The target is a NIPSNAP domain-containing protein from Chloroflexota.

Target sequence: MAIVERRIFYGKVGKRHLLIAQMRELDGLFQQFRIPFKTRLMSDFNSGSTDRIIFETEYDNPGDLEAAEAGGFSNPEAEQTFSQWSAKLNDLILYAEVNHWQNQD

Starting nanobody (both chains are numbered sequentially, with no antibody numbering scheme): QVKLEESGGGLVQAGGSLRLSCAASGRTSSIFETGWFRQTPGKERELVAAIESRLFITHYADSVKGRFTISRDNAKSTVYLQMNSLKPEDTAVYYCAAHLYLDDESYWGPGTQVTVSS

In silico complex, binder last:
Amino acid sequence: MAIVERRIFYGKVGKRHLLIAQMRELDGLFQQFRIPFKTRLMSDFNSGSTDRIIFETEYDNPGDLEAAEAGGFSNPEAEQTFSQWSAKLNDLILYAEVNHWQNQD
Amino acid sequence: QVKLEESGGGLVQAGGSLRLSCAASGRTSSIFETGWFRQTPGKERELVAAIESRLFITHYADSVKGRFTISRDNAKSTVYLQMNSLKPEDTAVYYCAAHLYLDDESYWGPGTQVTVSS
């Protein structure tokens, strides 16, 4: 059964489009390191908290996690690259939430 | 299963530094997040810092922000907590905890004592 990892980022005032660009960069890094997660990016629309965005990743089973760990995430360059990416995120958000959902379809 | 083992605790004077290590073994590829919690007698465990295994996204308690740094060495399956500018209020048992993909339960180490004397 597929697992969806939903991340909700609460952006700092005025940083929304930078935060969106930051998440598009993350999707590009998954491709660069051949990490086969399905991704989805959504921005808050008219809900009173306009600086929120949602970034979701989806994987089908534990084998997909093991393949990603043995491949793209185990690359020494990946550690440096994702660490640098996450450091930039700190300047854009107030905080983040992460939830894991099991798809029941 | 995942097993966690803390090290680096001890006694230090106020203003000093310590580095805690949390080594993970077993099915470490399933860990999505590793964190440090602390507990003083009579109080609930509180989150100190956490780091994601793959994206390195970090979280800190307000009380330690700017003084503590969490980091991860994926090759060693080890998470570090660098504790600088230590205060007597930081005295606690520090626990390493991991949350895995596809597992609702958290995995905990046995804890390591940190004592900050004035």

All structures and binding effects here are predictions from modelled interfaces, not measurements.

With E52N/Y101W, predicted affinity falls far below that of the starting design, our first reference. In the reference, binder Glu52 (CDR2) forms a salt bridge with target Arg7, and Tyr101 (CDR3) rests against target Leu65. The mutant has no reliable binding pose. Losing the charge pair is a plausible cause, but the two mutations can't be separated here.

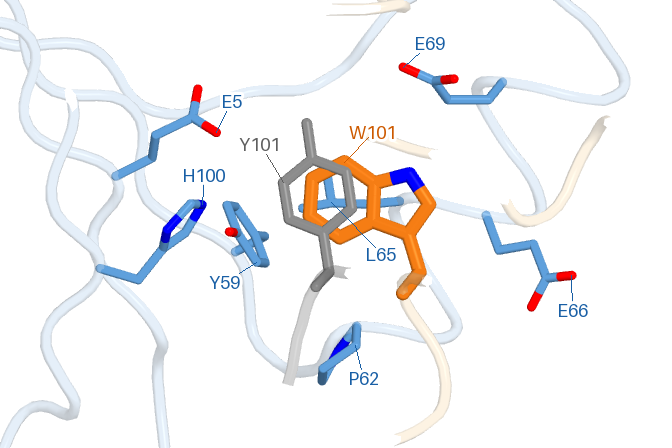
Y101W near target Leu65, Glu69 and His100, with the old side chain gray, the new one orange and target residues blue. Dashes in these pictures mark polar contacts in a single prediction; the text counts only contacts that most of the models share.

The R27Q/L55R mutant comes out far behind the reference in predicted affinity. Binder Arg27 (CDR1) had paired with target Glu66, while Leu55 (CDR2) sat among target Leu26, Phe30 and Phe82. No convincing complex emerges. Putting a charge into that greasy patch is probably costly, and the lost salt bridge may add to it.

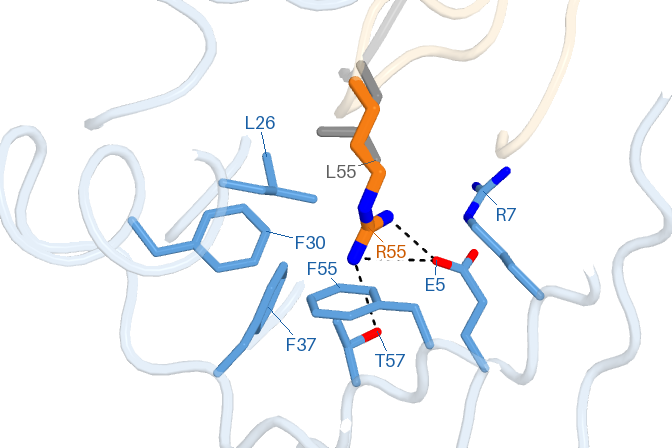
L55R with target Arg7, Leu26, Phe30 and Phe37.

R54H/H59N gives a stronger predicted binder and becomes the reference. In CDR2, His54 trades the arginine's salt bridge to target Glu69 for a hydrogen bond, and lies against both Glu69 and Phe73. Asn59 only grazes target Tyr95 and Ala96, where the histidine had leaned on Ala96. The histidine ring may suit this half-polar, half-aromatic spot, though either mutation could be responsible.

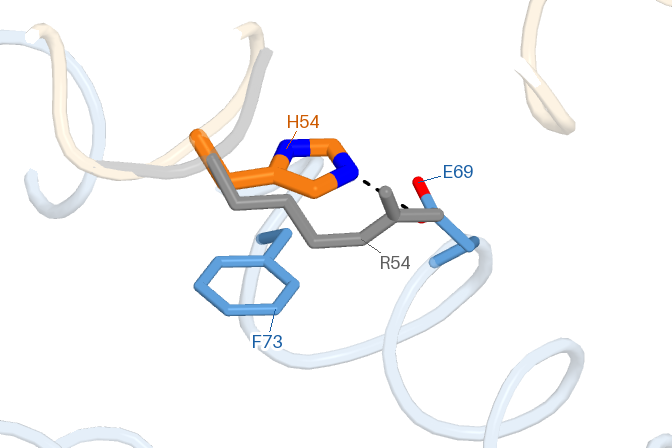
R54H beside target Glu69 and Phe73.

Introducing E52G/F56Y lowers computed affinity sharply. Tyr56 (CDR2) keeps the phenylalanine's contacts with target Glu79, Phe82 and Ser83, along with the backbone hydrogen bond to Ser86. Gly52, however, has no side chain to reach target Arg7, so the missing salt bridge is the likelier culprit.

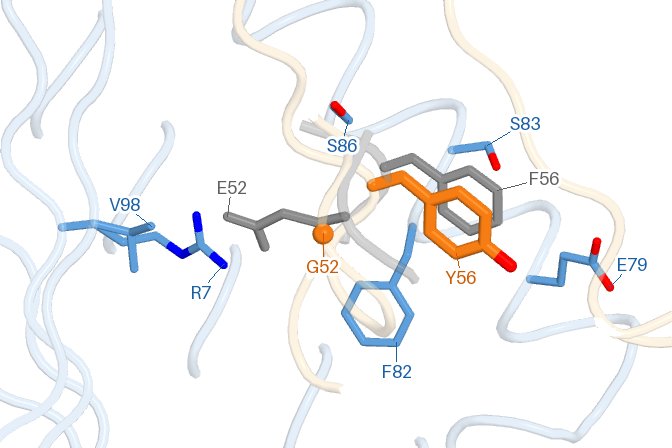
E52G/F56Y with target Arg7, Glu79, Phe82, Ser83 and Ser86.

Set against the reference, F56W/L102Y comes out behind in predicted affinity. Trp56 preserves the old contacts. Tyr102 (CDR3) hydrogen-bonds to the backbone of target Pro62 but gives up the leucine's contact with Leu65. Elsewhere, new hydrogen bonds appear while binder Phe32 (CDR1) loses target Glu5 and Arg7, so the contacts offer no clean explanation.

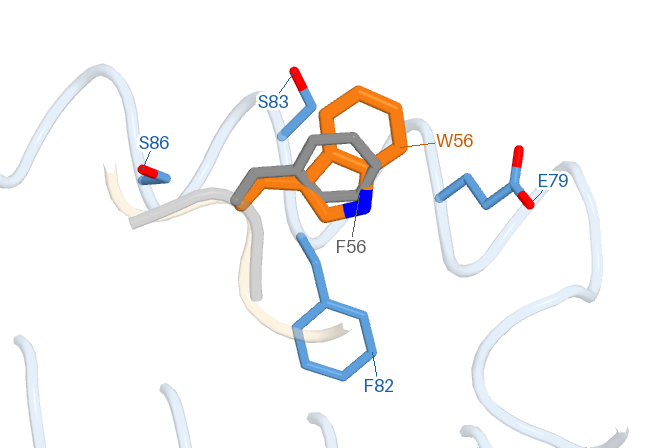
F56W against target Glu79, Phe82, Ser83 and Ser86.

S29K/L55H is a much weaker binder in the prediction, with no dependable pose. Binder Ser29 (CDR1) only brushed target Glu69, whereas Leu55 nestled among target Leu26, Phe30, Phe73 and Phe82. Both polar replacements at 55 have now accompanied a large drop, suggesting that this pocket needs a nonpolar side chain.

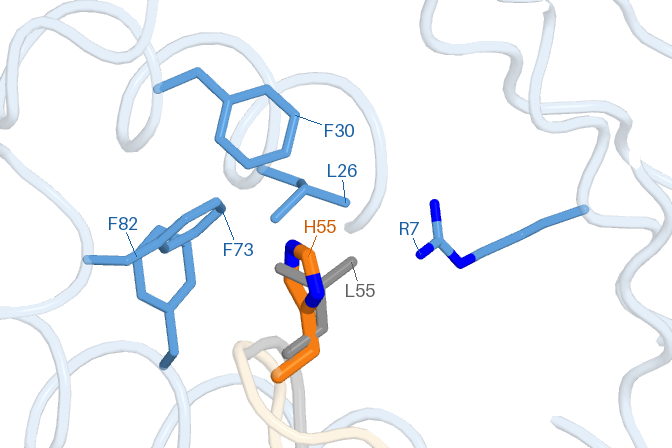
L55H, laid onto the earlier design's pose, with target Leu26, Phe30, Phe73 and Phe82.

With T58S/Y101W, predicted affinity holds steady and the reference stays. Binder position 58 (CDR2) skims target Asn90 with either side chain. Trp101 keeps the contact with target Leu65 but loses Glu5. Since tryptophan is tolerated here, E52N looks like the main problem in the first mutant.

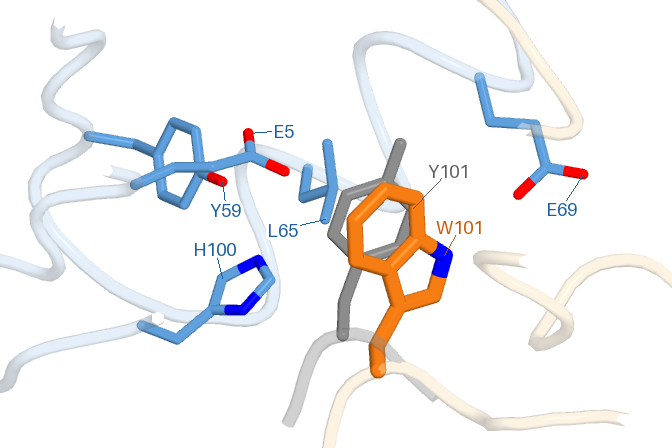
Y101W near target Glu5, Tyr59 and Leu65.

F32Y/Y101R comes out about even in modelled affinity and is not kept. Binder Tyr32 still covers target Val98 and His100 but no longer reaches Glu5 or Arg7. Arg101 retains target Leu65 and adds salt bridges to Glu5 and Glu69, at the price of sitting near the like-charged Arg7. Gains and losses may be cancelling.

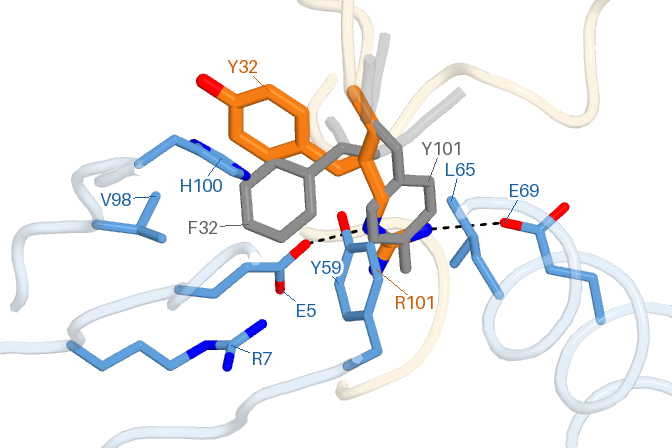
F32Y/Y101R with target Glu5, Arg7, Leu65, Glu69, Val98 and His100.

F56V/T58A makes a weaker predicted binder. Val56 keeps the backbone hydrogen bond and still touches target Phe82 and Ser83, but loses Glu79. Ala58 gives up what was only a marginal contact. The smaller side chain at 56 probably covers the target helix less well, though it isn't tested alone.

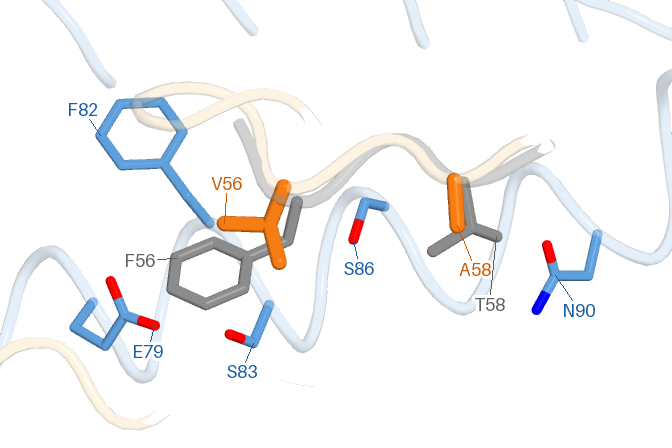
F56V/T58A with target Glu79, Phe82, Ser83, Ser86 and Asn90.

Adding S30Y/Y101R raises predicted affinity, and this mutant becomes the reference. Binder Ser30 (CDR1) had no lasting contact, but Tyr30 reaches target Glu66, lying against it and hydrogen-bonding to it. Arg101 pairs with target Glu5 and stretches along Tyr59 and Leu65, still close to Arg7. Y101R only broke even alongside F32Y, so either Tyr30 supplies the gain or Tyr32 was masking a benefit.

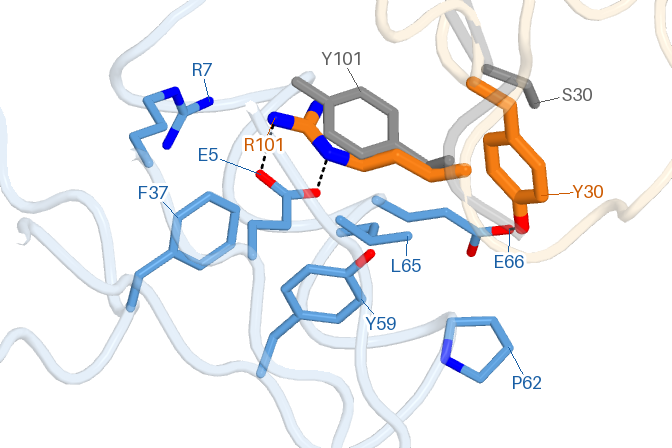
S30Y/Y101R with target Glu5, Arg7, Tyr59, Leu65 and Glu66.

The computed affinity of F32Q/H54V lands far behind the reference. Of the phenylalanine's partners on the target strands (Glu5, Arg7, Val98 and His100), Gln32 keeps only His100. Val54 touches target Phe30 and Phe73 but cannot hydrogen-bond to Glu69. Binder Tyr30 also loses its hydrogen bond, so the damage seems to spread beyond the mutated sites.

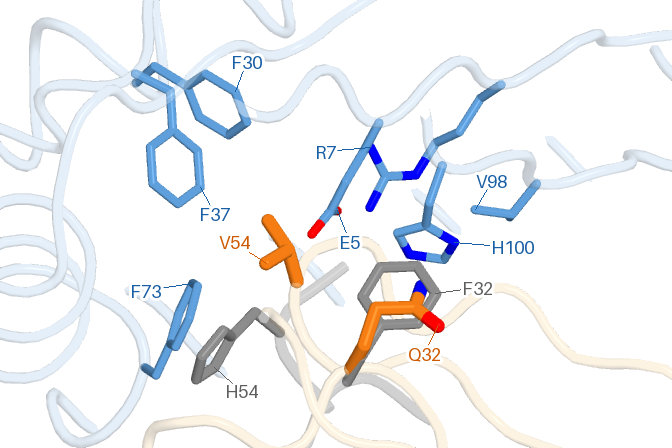
F32Q/H54V with target Glu5, Arg7, Phe30, Phe73, Val98 and His100.

S29K/L102R is predicted to bind more strongly and takes over as the reference. Binder Lys29 makes only glancing contact with target Glu69, Ala70 and Ser74. Arg102 lets go of target Pro62, keeps Leu65 and forms salt bridges with Glu66 and Glu69. Binder Tyr30 also settles against Glu69 and Ala70, although His54 loses its hydrogen bond. Arginine looks like the main contributor, since its long stem and charged tip match a leucine flanked by glutamates.

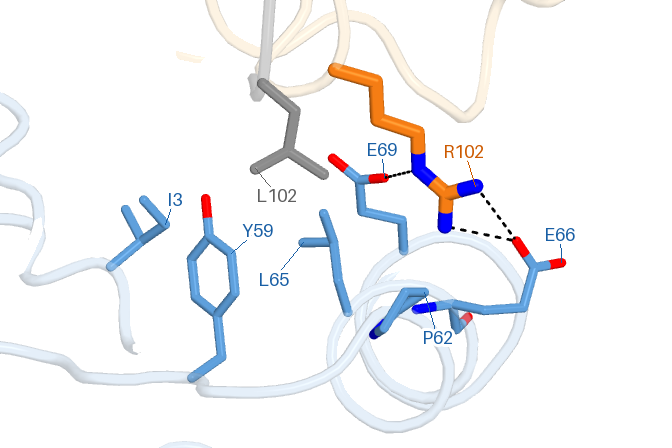
L102R with target Pro62, Leu65, Glu66 and Glu69.

Under E52N/F56I, predicted affinity drops steeply and no trustworthy pose is found. The mutations remove the charge that paired with target Arg7 and the ring that lay over Glu79, Phe82 and Ser83. Every mutant lacking Glu52 has fared much worse, which points to that salt bridge, though Ile56 may contribute.

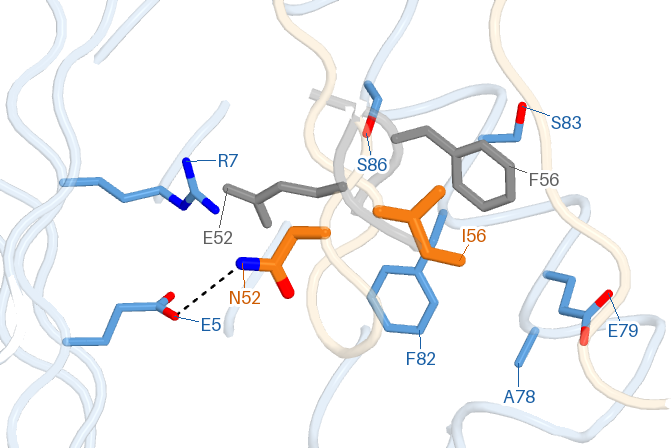
E52N/F56I with target Arg7, Glu79, Phe82, Ser83 and Ser86.

F56H/R102M trails the reference in modelled affinity. His56 loses target Phe82. Met102 makes nonpolar contacts with target Ile3, Tyr59, Pro62 and Leu65, but cannot form the salt bridges to Glu66 and Glu69. The extra packing apparently doesn't cover the combined losses.

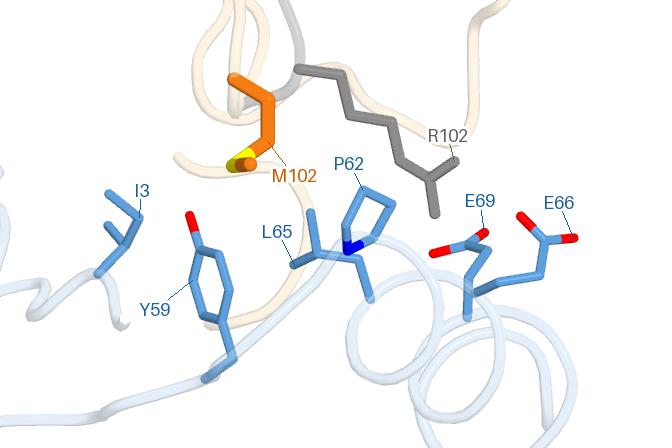
R102M among target Ile3, Tyr59, Pro62, Leu65, Glu66 and Glu69.

H54V/R101I gives a far weaker predicted binder, without a credible pose. Binder His54 had rested on target Glu69 and Phe73, and Arg101 had paired with Glu5 and Glu69. Uncharged aromatics were workable at 101, while Val54 has now appeared in two large drops. That casts suspicion on the valine without clearing the isoleucine.

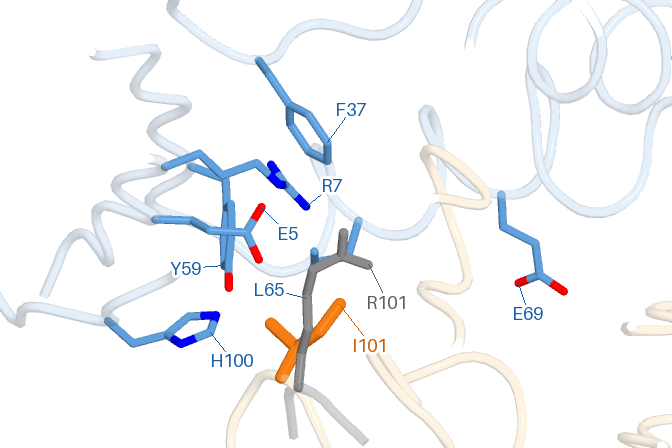
R101I near target Glu5, Arg7, Tyr59, Leu65 and Glu69.

With N59D/R102Y, computed affinity falls. Binder Asn59 hydrogen-bonds to the backbone of target Ala96 in the reference, whereas Asp59, which lacks the amide donor, makes no stable contact. Tyr102 touches the same target residues as methionine did and likewise forfeits the salt bridges. Either loss could account for the decline.

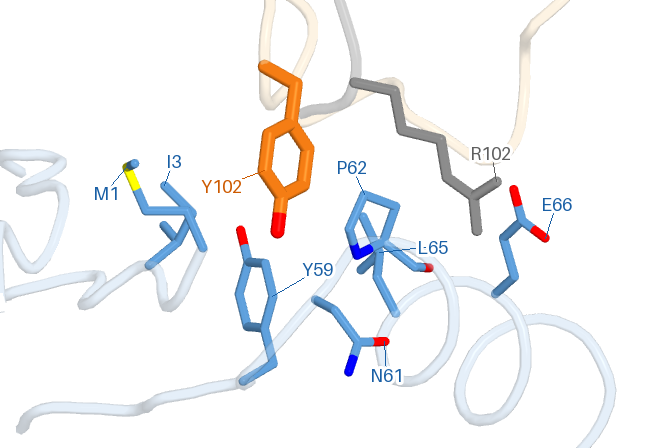
R102Y with target Ile3, Tyr59, Pro62, Leu65 and Glu66.

The F56M/R102Q mutant ends up behind the reference in predicted affinity. Met56 reproduces the phenylalanine's contacts, but Gln102 only brushes target Pro62 and Leu65. As with the other replacements for Arg102, the salt bridges go and binder Tyr30 slips off target Glu69 and Ala70. That pattern suggests the positive charge matters.

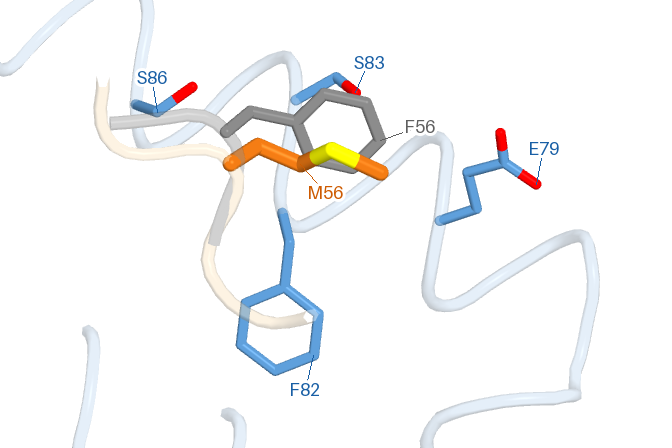
F56M against target Glu79, Phe82, Ser83 and Ser86.

The best design overall carries S29K/S30Y/R54H/H59N/Y101R/L102R. It has a confidently modelled interface and is predicted to bind far better than the starting nanobody.

Final sequence: QVKLEESGGGLVQAGGSLRLSCAASGRTKYIFETGWFRQTPGKERELVAAIESHLFITNYADSVKGRFTISRDNAKSTVYLQMNSLKPEDTAVYYCAAHLRRDDESYWGPGTQVTVSS

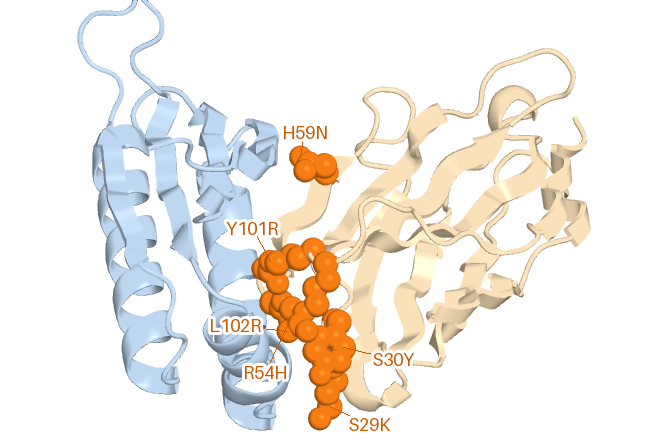
The whole final complex, with the target pale blue, the binder pale orange and side chains that differ from the start as orange spheres.

Because mutations always came in pairs, the preferences at single positions are inferences. The predictions favor a CDR2 anchor with Glu52 opposite target Arg7 and a nonpolar Leu55 among target Leu26, Phe30, Phe73 and Phe82. Binder Phe56 covers target Glu79, Phe82 and Ser83, and no mutant replacing it did as well. Binder Ile57, never varied, meets target Phe9, Trp85 and Leu89. Around this core, the models favor His54 against target Glu69 and Phe73, an aromatic at 32 over target Val98 and His100, and Asn59 bonding to the backbone of target Ala96.

On the acidic surface formed by target Glu5, Glu66 and Glu69, they favor a tyrosine at binder position 30 and arginines at 101 and 102, whose stems also contact target Leu65. Position 101 is the more forgiving of the two, and positions 29 and 58 look peripheral. They argue against removing the acid at 52, putting a polar or charged residue at 55, combining valine at 54 with the loss of Phe32 or Arg101, and trading the charge at 102 for a neutral side chain.